Shaping a nanobody against a VbhA domain protein

The target is an antitoxin VbhA domain-containing protein from Micrococcaceae: MEATEHESTLEHALDVARANAKQARLLVDHARARLASGEVTPERVAQLEELQRVADEDLQRVIREQ

The starting design is a 123-residue nanobody: EVQLLESGGGEVQPGGSLRLSCAASGFTYRISVISWYRQAPGKQREWVSVIVGFIITDYAESVKGRFTISRDNAKNTLYLQMSSLRAEDTAVYYCAKLILLARYIPGPPPDYWGQGTLVTVKP

This is the structural model for those sequences.
Amino acid sequence: MEATEHESTLEHALDVARANAKQARLLVDHARARLASGEVTPERVAQLEELQRVADEDLQRVIREQ
Amino acid sequence: EVQLLESGGGEVQPGGSLRLSCAASGFTYRISVISWYRQAPGKQREWVSVIVGFIITDYAESVKGRFTISRDNAKNTLYLQMSSLRAEDTAVYYCAKLILLARYIPGPPPDYWGQGTLVTVKP
Repeated sequence: MEATEHESTLEHALDVARANAKQARLLVDHARARLASGEVTPERVAQLEELQRVADEDLQRVIREQ
Repeated sequence: EVQLLESGGGEVQPGGSLRLSCAASGFTYRISVISWYRQAPGKQREWVSVIVGFIITDYAESVKGRFTISRDNAKNTLYLQMSSLRAEDTAVYYCAKLILLARYIPGPPPDYWGQGTLVTVKP
């Protein structure tokens, strides 16, 4: 099915929230691995950790609405 | 559904400034990937700037230090503040949204696009 097809709001929202929580975790892990080398600043790691918390909050909210 | 509406384009002299707006609606996630792209006549559309979850911003090297992406307090409107404009900045500017957070920023092509707003920097 094409990306523009209409989808069920609840199932689509859960898929999106799960994917975003997973991606935020990967971004944090990748950034922490590069912190010691100086490729990534502590400030950027903190930003990504906050993004992860927000993504987790979105996921928890969507799960409650199931 | 996601809807994006750009405004604020116009004519400006070299060295001038302009602020573009993107009114966004149709989504409730705090995690969002919203970008500015531009397309000059005869060229491919190119990425300009991104804001991720209203937390992380990034810019194409050609605009870094001159353009700033931001949001207002209502959080449904994003801005691109453009300063020190040059003739090569002349383009149609698009606001665009990617549904999923991507590992590569800028990553895959956005899922939703606005209709664009024209910025002309006079020679």

All structures and outcomes here are computed predictions, not experimental results. Numbering is sequential along each chain and follows no antibody scheme.

The nanobody sets its loops against a helical face of the target. In CDR1, Tyr29 rests on target Ala13 and Val16, Arg30 forms a salt bridge with target Glu57, and Ile31 sits among target Asn20, Leu51, Val54 and Ala55. CDR2 covers the target's surface from Gln47 to Leu51, while CDR3 spans target Val16 to Ala24 and also reaches Leu51. Each step is compared with the parent, the best design so far, and only improvements are carried forward.

Step 1. Leu100Ile + Leu101Tyr changes CDR3, where Leu100 touches target Val16 and Ala19. Leu101 lies against target Asn20, Gln23, Ala24 and Leu51, with a backbone hydrogen bond to Asn20. Predicted affinity declines from the parent. The variant cannot be placed reliably, so contacts cannot show which swap is responsible.

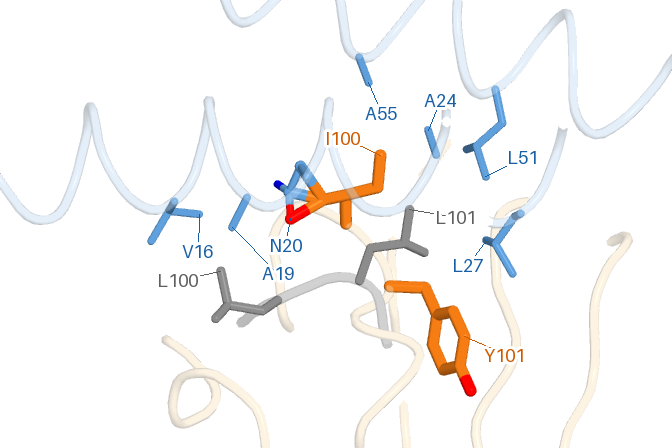
Leu100Ile + Leu101Tyr near target Val16, Ala19, Asn20 and Leu51, with old side chains gray, new ones orange and target residues blue. In every panel, a dashed line is a polar contact in that particular model; the text counts only contacts that most of the models share.

Step 2. Tyr29Ser + Ile99Leu replaces the ring on target Ala13 and Val16 and an isoleucine that also touches Val16. The binder is predicted to outperform the parent, and both swaps are kept. Ser29 hydrogen-bonds to target Asp58, Arg30 settles against that same aspartate, and Leu99 makes a backbone hydrogen bond to target Asn20. A small hydroxyl plausibly suits the carboxylate, but neither swap can be credited alone.

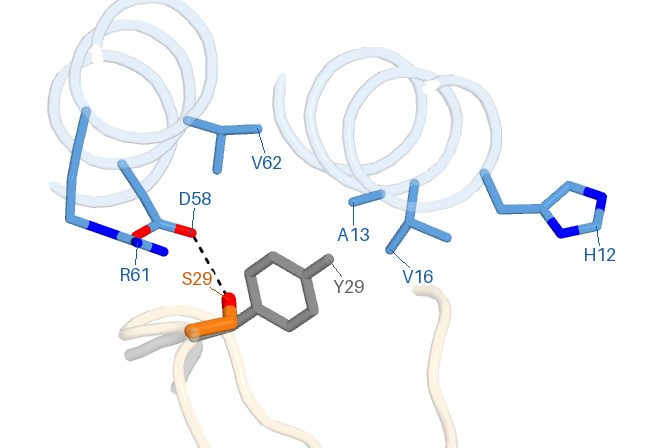
Tyr29Ser with target Ala13, Val16 and Asp58.

Step 3. Val52Ile enlarges a CDR2 side chain resting on target Leu51. In sum, the prediction is a neutral change. Ile52 meets the same leucine, so the extra carbon seems to add little.

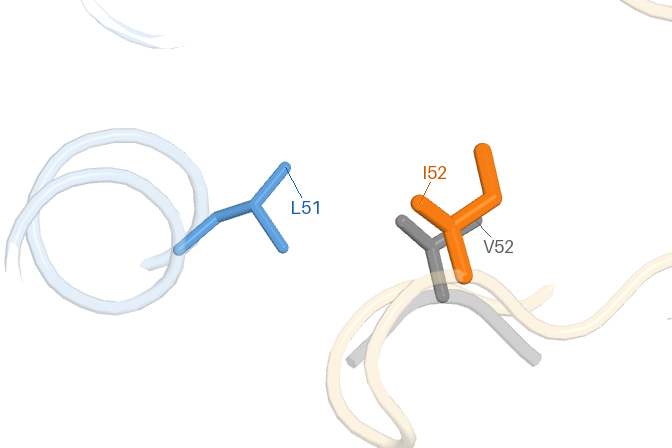
Val52Ile beside target Leu51.

Step 4. Asp58Glu lengthens the binder's own Asp58, a CDR2 residue with no lasting target contact. Computed affinity improves over the parent, and the swap is kept. Glu58 forms a salt bridge with target Arg44, although Ile31 loses touch with target Leu51. The charge is unchanged, so the gain probably comes from longer reach.

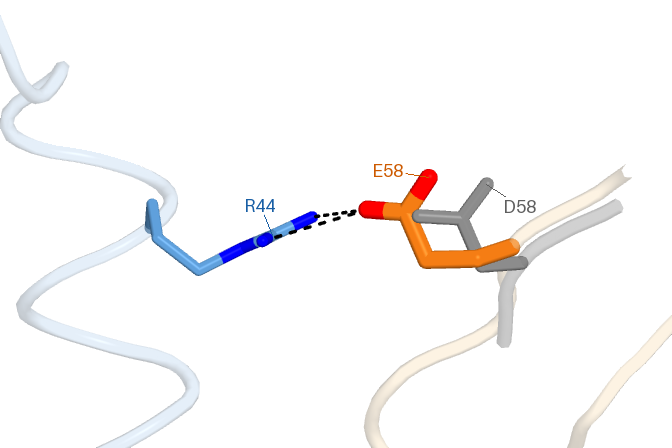
Binder Asp58Glu with target Arg44.

Step 5. Ile31Leu + Val52Ile alters the residue on target Asn20, Val54 and Ala55, and the valine on target Leu51. The binder is expected to perform like the parent. Leu31 trades target Val54 for Leu51, which Ile52 also touches. One hydrophobic contact apparently compensates for another.

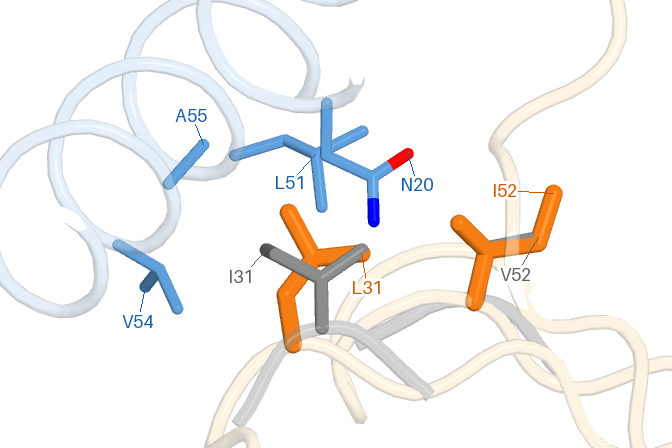
Ile31Leu + Val52Ile with target Asn20, Leu51, Val54 and Ala55.

Step 6. Val52Ile + Leu101Thr changes residues that share target Leu51, with Leu101 also meeting target Asn20, Gln23 and Ala24. The modelled result is a large setback, and no dependable placement emerges. Since Val52Ile was neutral earlier, suspicion falls on threonine, which may be too short and polar to fill the leucine's place.

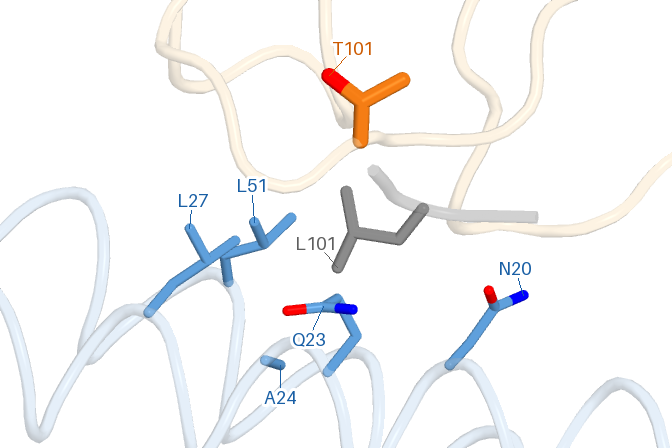
Leu101Thr laid onto the parent's pose, near target Asn20, Gln23, Ala24 and Leu51.

Step 7. Val52Tyr puts an aromatic ring where valine meets target Leu51. Predicted affinity falls far below the parent's. Tyr52 holds no stable target contact, suggesting that a space that accepts valine or isoleucine cannot house the ring.

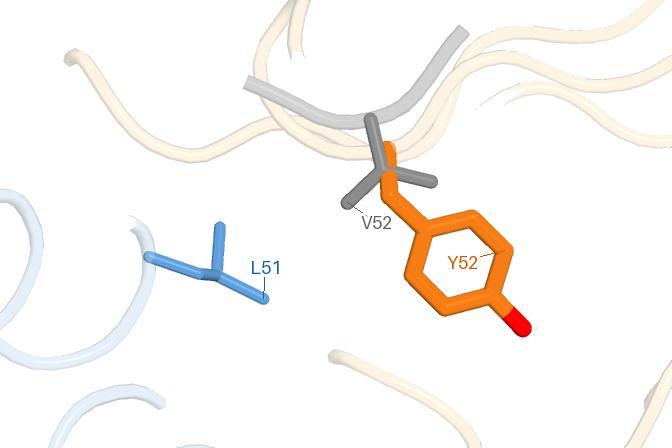
Val52Tyr beside target Leu51.

Step 8. Leu98Ser changes a CDR3 residue with no regular partner on the target. The binder is predicted to match the parent. Ser98 finds no partner either, which probably explains the tolerance.

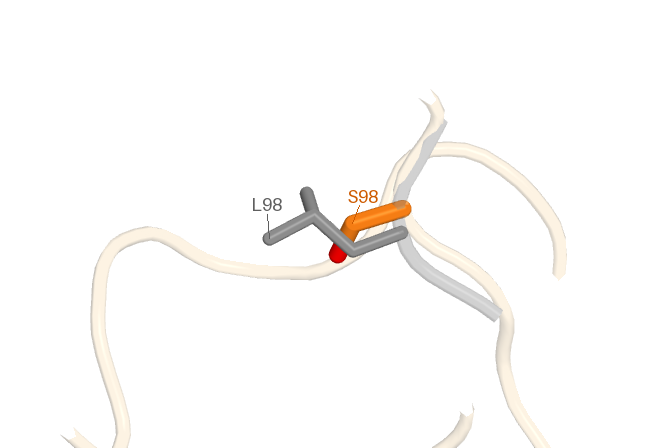
Leu98Ser, with no target residue close enough to draw.

Step 9. Ile55Val shortens a CDR2 residue lying across target Gln47, Glu50 and Leu51. The computed outcome is a setback. Val55 keeps the first two partners but no longer reaches Leu51. That lost hydrophobic contact likely outweighs gains elsewhere, such as Arg30 touching target Arg61.

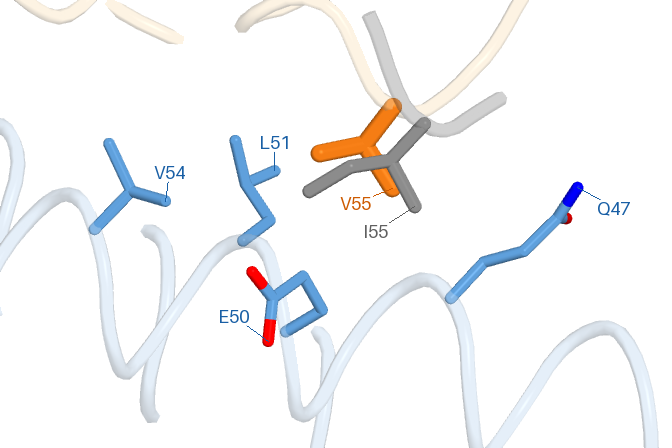
Ile55Val with target Gln47, Glu50 and Leu51.

Step 10. Ile31Trp + Leu101Asn replaces the isoleucine on target Asn20, Val54 and Ala55 and the leucine spanning target Asn20 and Leu51. Expected affinity drops steeply from the parent, and the binding geometry is uncertain. Crowding at binder position 31 and lost hydrophobic packing at 101 are both plausible causes.

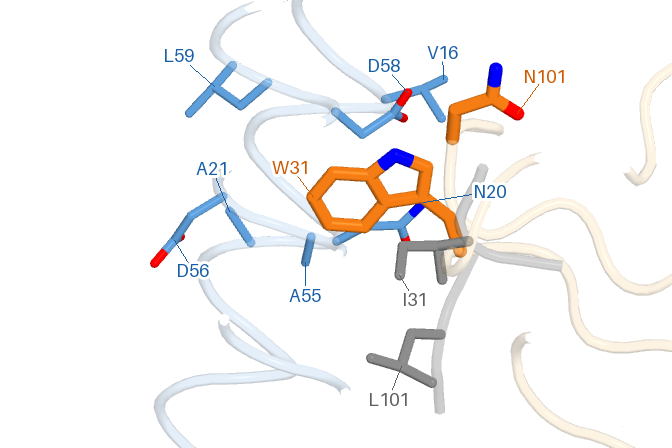
Ile31Trp + Leu101Asn laid onto the parent's pose, near target Asn20, Ala55 and Asp58.

Step 11. Arg103Asn changes a CDR3 residue that only grazes target Gln23 and Leu27. As modelled, the binder performs like the parent. Asn103 hydrogen-bonds to target Gln23, but that bond may merely replace bonds to water.

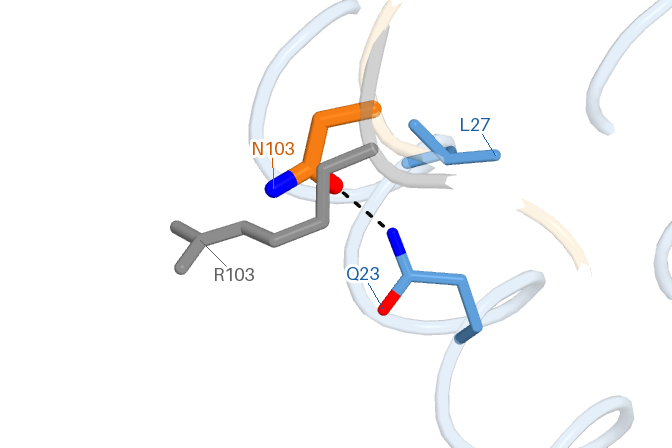
Arg103Asn with target Gln23 and Leu27.

Step 12. Ile31Tyr, on its own, replaces the side chain against target Asn20, Val54 and Ala55. The prediction is a major setback. Tyr31 gains target Leu51 and Asp58 but gives up Val54, and Arg30 stops packing against target Asp58. The bulky ring probably disturbs how CDR1 sits, so added contacts need not mean a better fit.

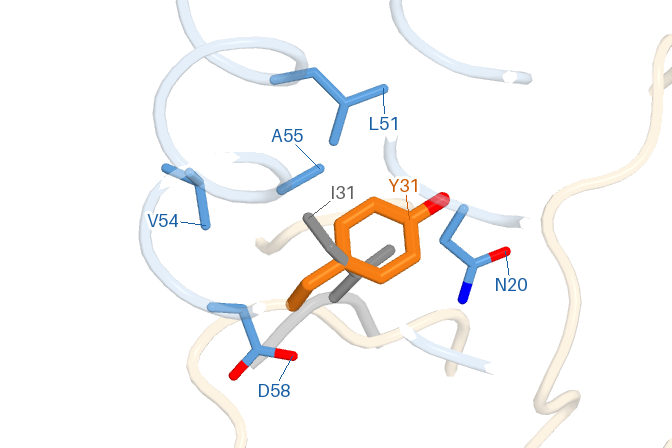
Ile31Tyr with target Asn20, Leu51, Val54, Ala55 and Asp58.

Step 13. Arg103His again replaces the arginine that brushes target Gln23 and Leu27. Predicted affinity shows no real departure from the parent. His103 touches them just as lightly, consistent with a peripheral position.

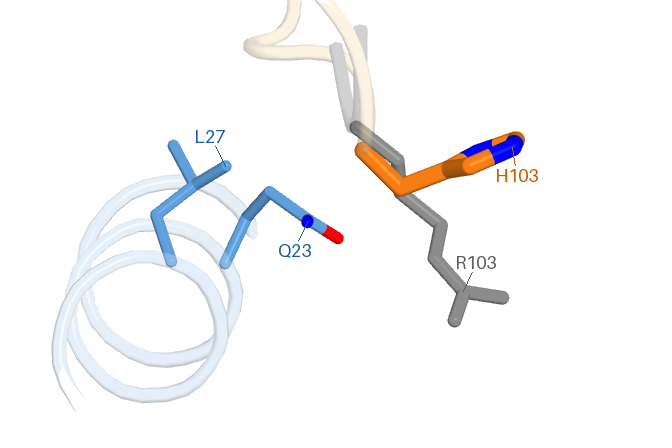
Arg103His with target Gln23 and Leu27.

Step 14. Glu58Asn + Leu99His replaces the glutamate paired with target Arg44 and a leucine that, in this parent, rests on target Val16. The binder is predicted to underperform the parent badly and cannot be positioned with confidence. Asparagine cannot form a salt bridge, and histidine is more polar than leucine, so either swap could contribute.

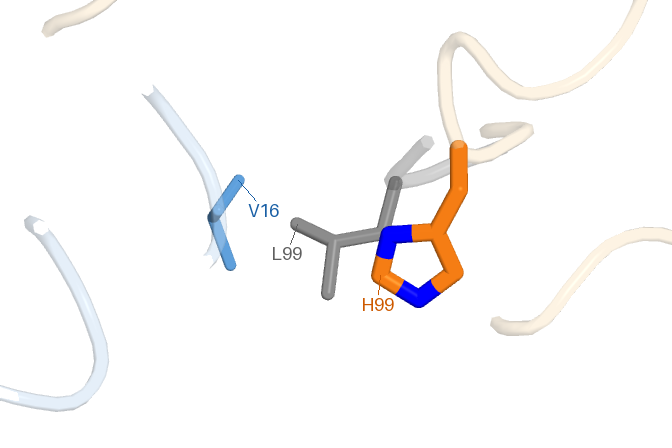
Leu99His laid onto the parent's pose, beside target Val16.

Step 15. Gly53Ser adds a side chain where CDR2 just skims target Leu51. The computed outcome is an improvement, and the swap is kept. Ser53 still makes only slight contact, but Ile31 regains target Leu51, Ile55 adds a backbone hydrogen bond to target Gln47, and Leu100 meets target Ala19. Serine is less flexible than glycine and may help indirectly by steadying the loop.

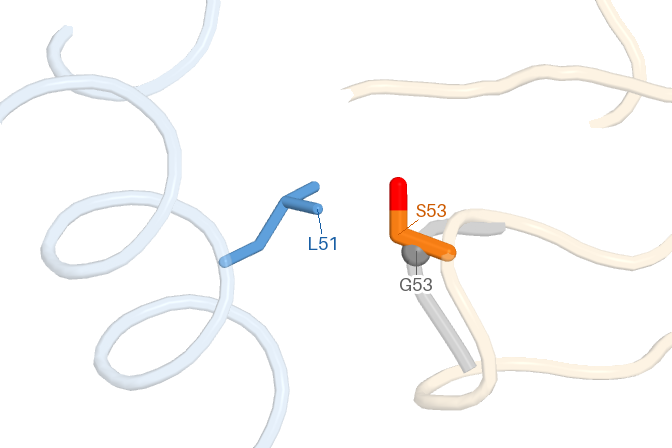
Gly53Ser beside target Leu51.

Step 16. Arg30Phe changes a residue that leans on target Asp58 and makes a backbone hydrogen bond to it. Modelled affinity stays about level with the parent. Phe30 keeps both interactions and adds target Glu57 and Arg61, while Leu100 loses target Ala19. The backbone may matter more here than the side chain.

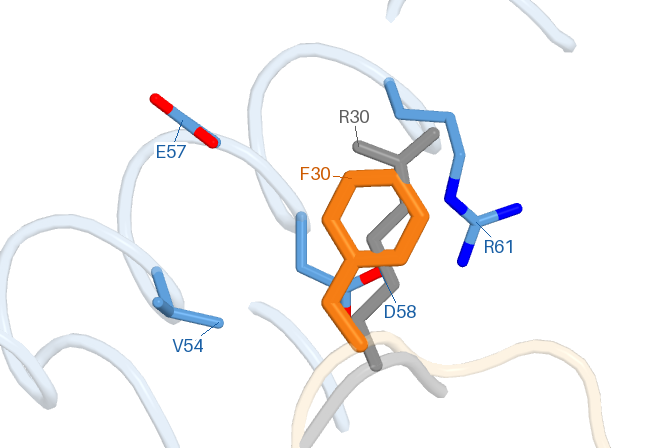
Arg30Phe with target Glu57, Asp58 and Arg61.

Step 17. Pro106Gly replaces a CDR3 proline with no persistent target contact. The binder is expected to underperform the parent. Gly106 also stays clear of the target, and Leu101 gains target Leu27, so contacts do not explain the decline. A more flexible loop is one possibility.

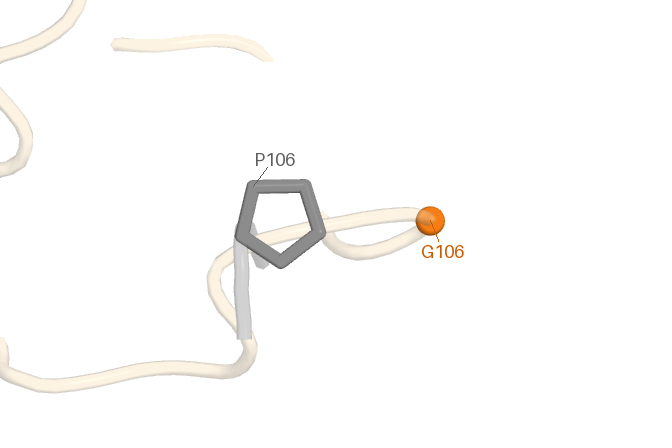
Pro106Gly, with the parent laid onto the new pose and no target residue close enough to draw.

Step 18. Ile31Leu + Tyr104Trp changes the residue among target Asn20, Leu51, Val54 and Ala55, plus a CDR3 tyrosine without a settled contact. The prediction is a setback. Trp104 reaches target Leu27 and Leu51, while Leu31 trades Leu51 for target Asp58. Arg30 loses its hold on that aspartate, and Thr28 loses its backbone hydrogen bond to target Arg61. These CDR1 losses may be the cost, though neither swap is isolated.

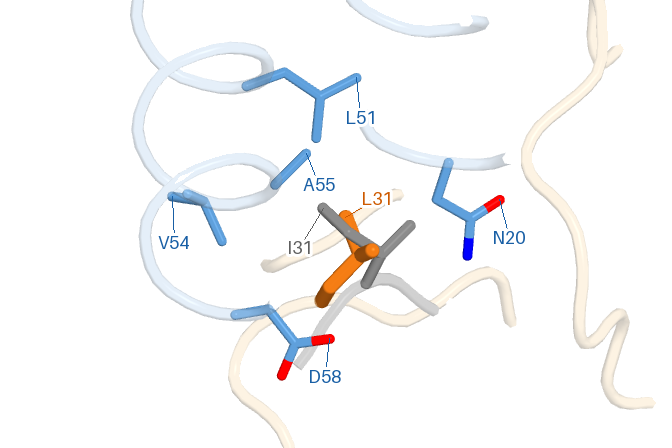
Ile31Leu with target Asn20, Leu51, Val54, Ala55 and Asp58.

The best design overall carries Tyr29Ser + Gly53Ser + Asp58Glu + Ile99Leu: EVQLLESGGGEVQPGGSLRLSCAASGFTSRISVISWYRQAPGKQREWVSVIVSFIITEYAESVKGRFTISRDNAKNTLYLQMSSLRAEDTAVYYCAKLLLLARYIPGPPPDYWGQGTLVTVKP

It is predicted to bind far better than the starting design, with moderate confidence in the modelled interface.

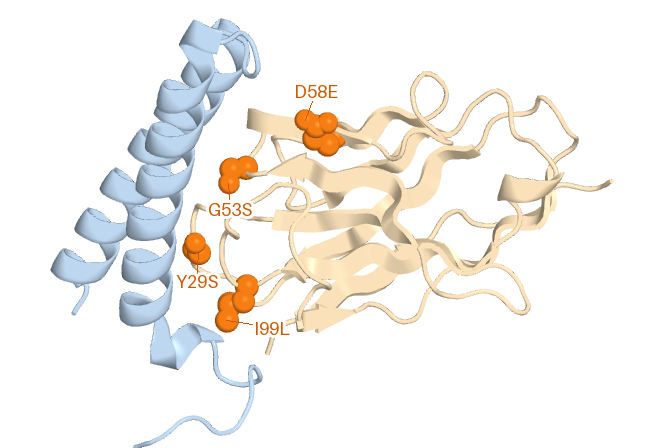
The final complex, with the target pale blue, the binder pale orange and side chains that differ from the start as orange spheres.

Against this target, the predictions favor medium-sized aliphatic side chains around target Leu51, supplied by binder Ile31, Val52, Ile55 and Leu101. Leu101 also engages target Asn20, while Leu99 and Leu100 cover target Val16. Around this core they favor polar partners: Glu58 long enough to reach target Arg44, and CDR1 hydrogen bonds to target Asp58 and Arg61, including one from Ser29, which is never tested alone. Binder Ser53 and Pro106 both fare better than glycine, possibly through loop shape, whereas positions 30, 98 and 103 tolerate the swaps tried.

The predictions argue against large aromatic rings at binder positions 31 and 52 and against shortening Ile55. They also suggest leaving Leu101 alone, since every variant that replaces it fares worse, although always alongside a second swap.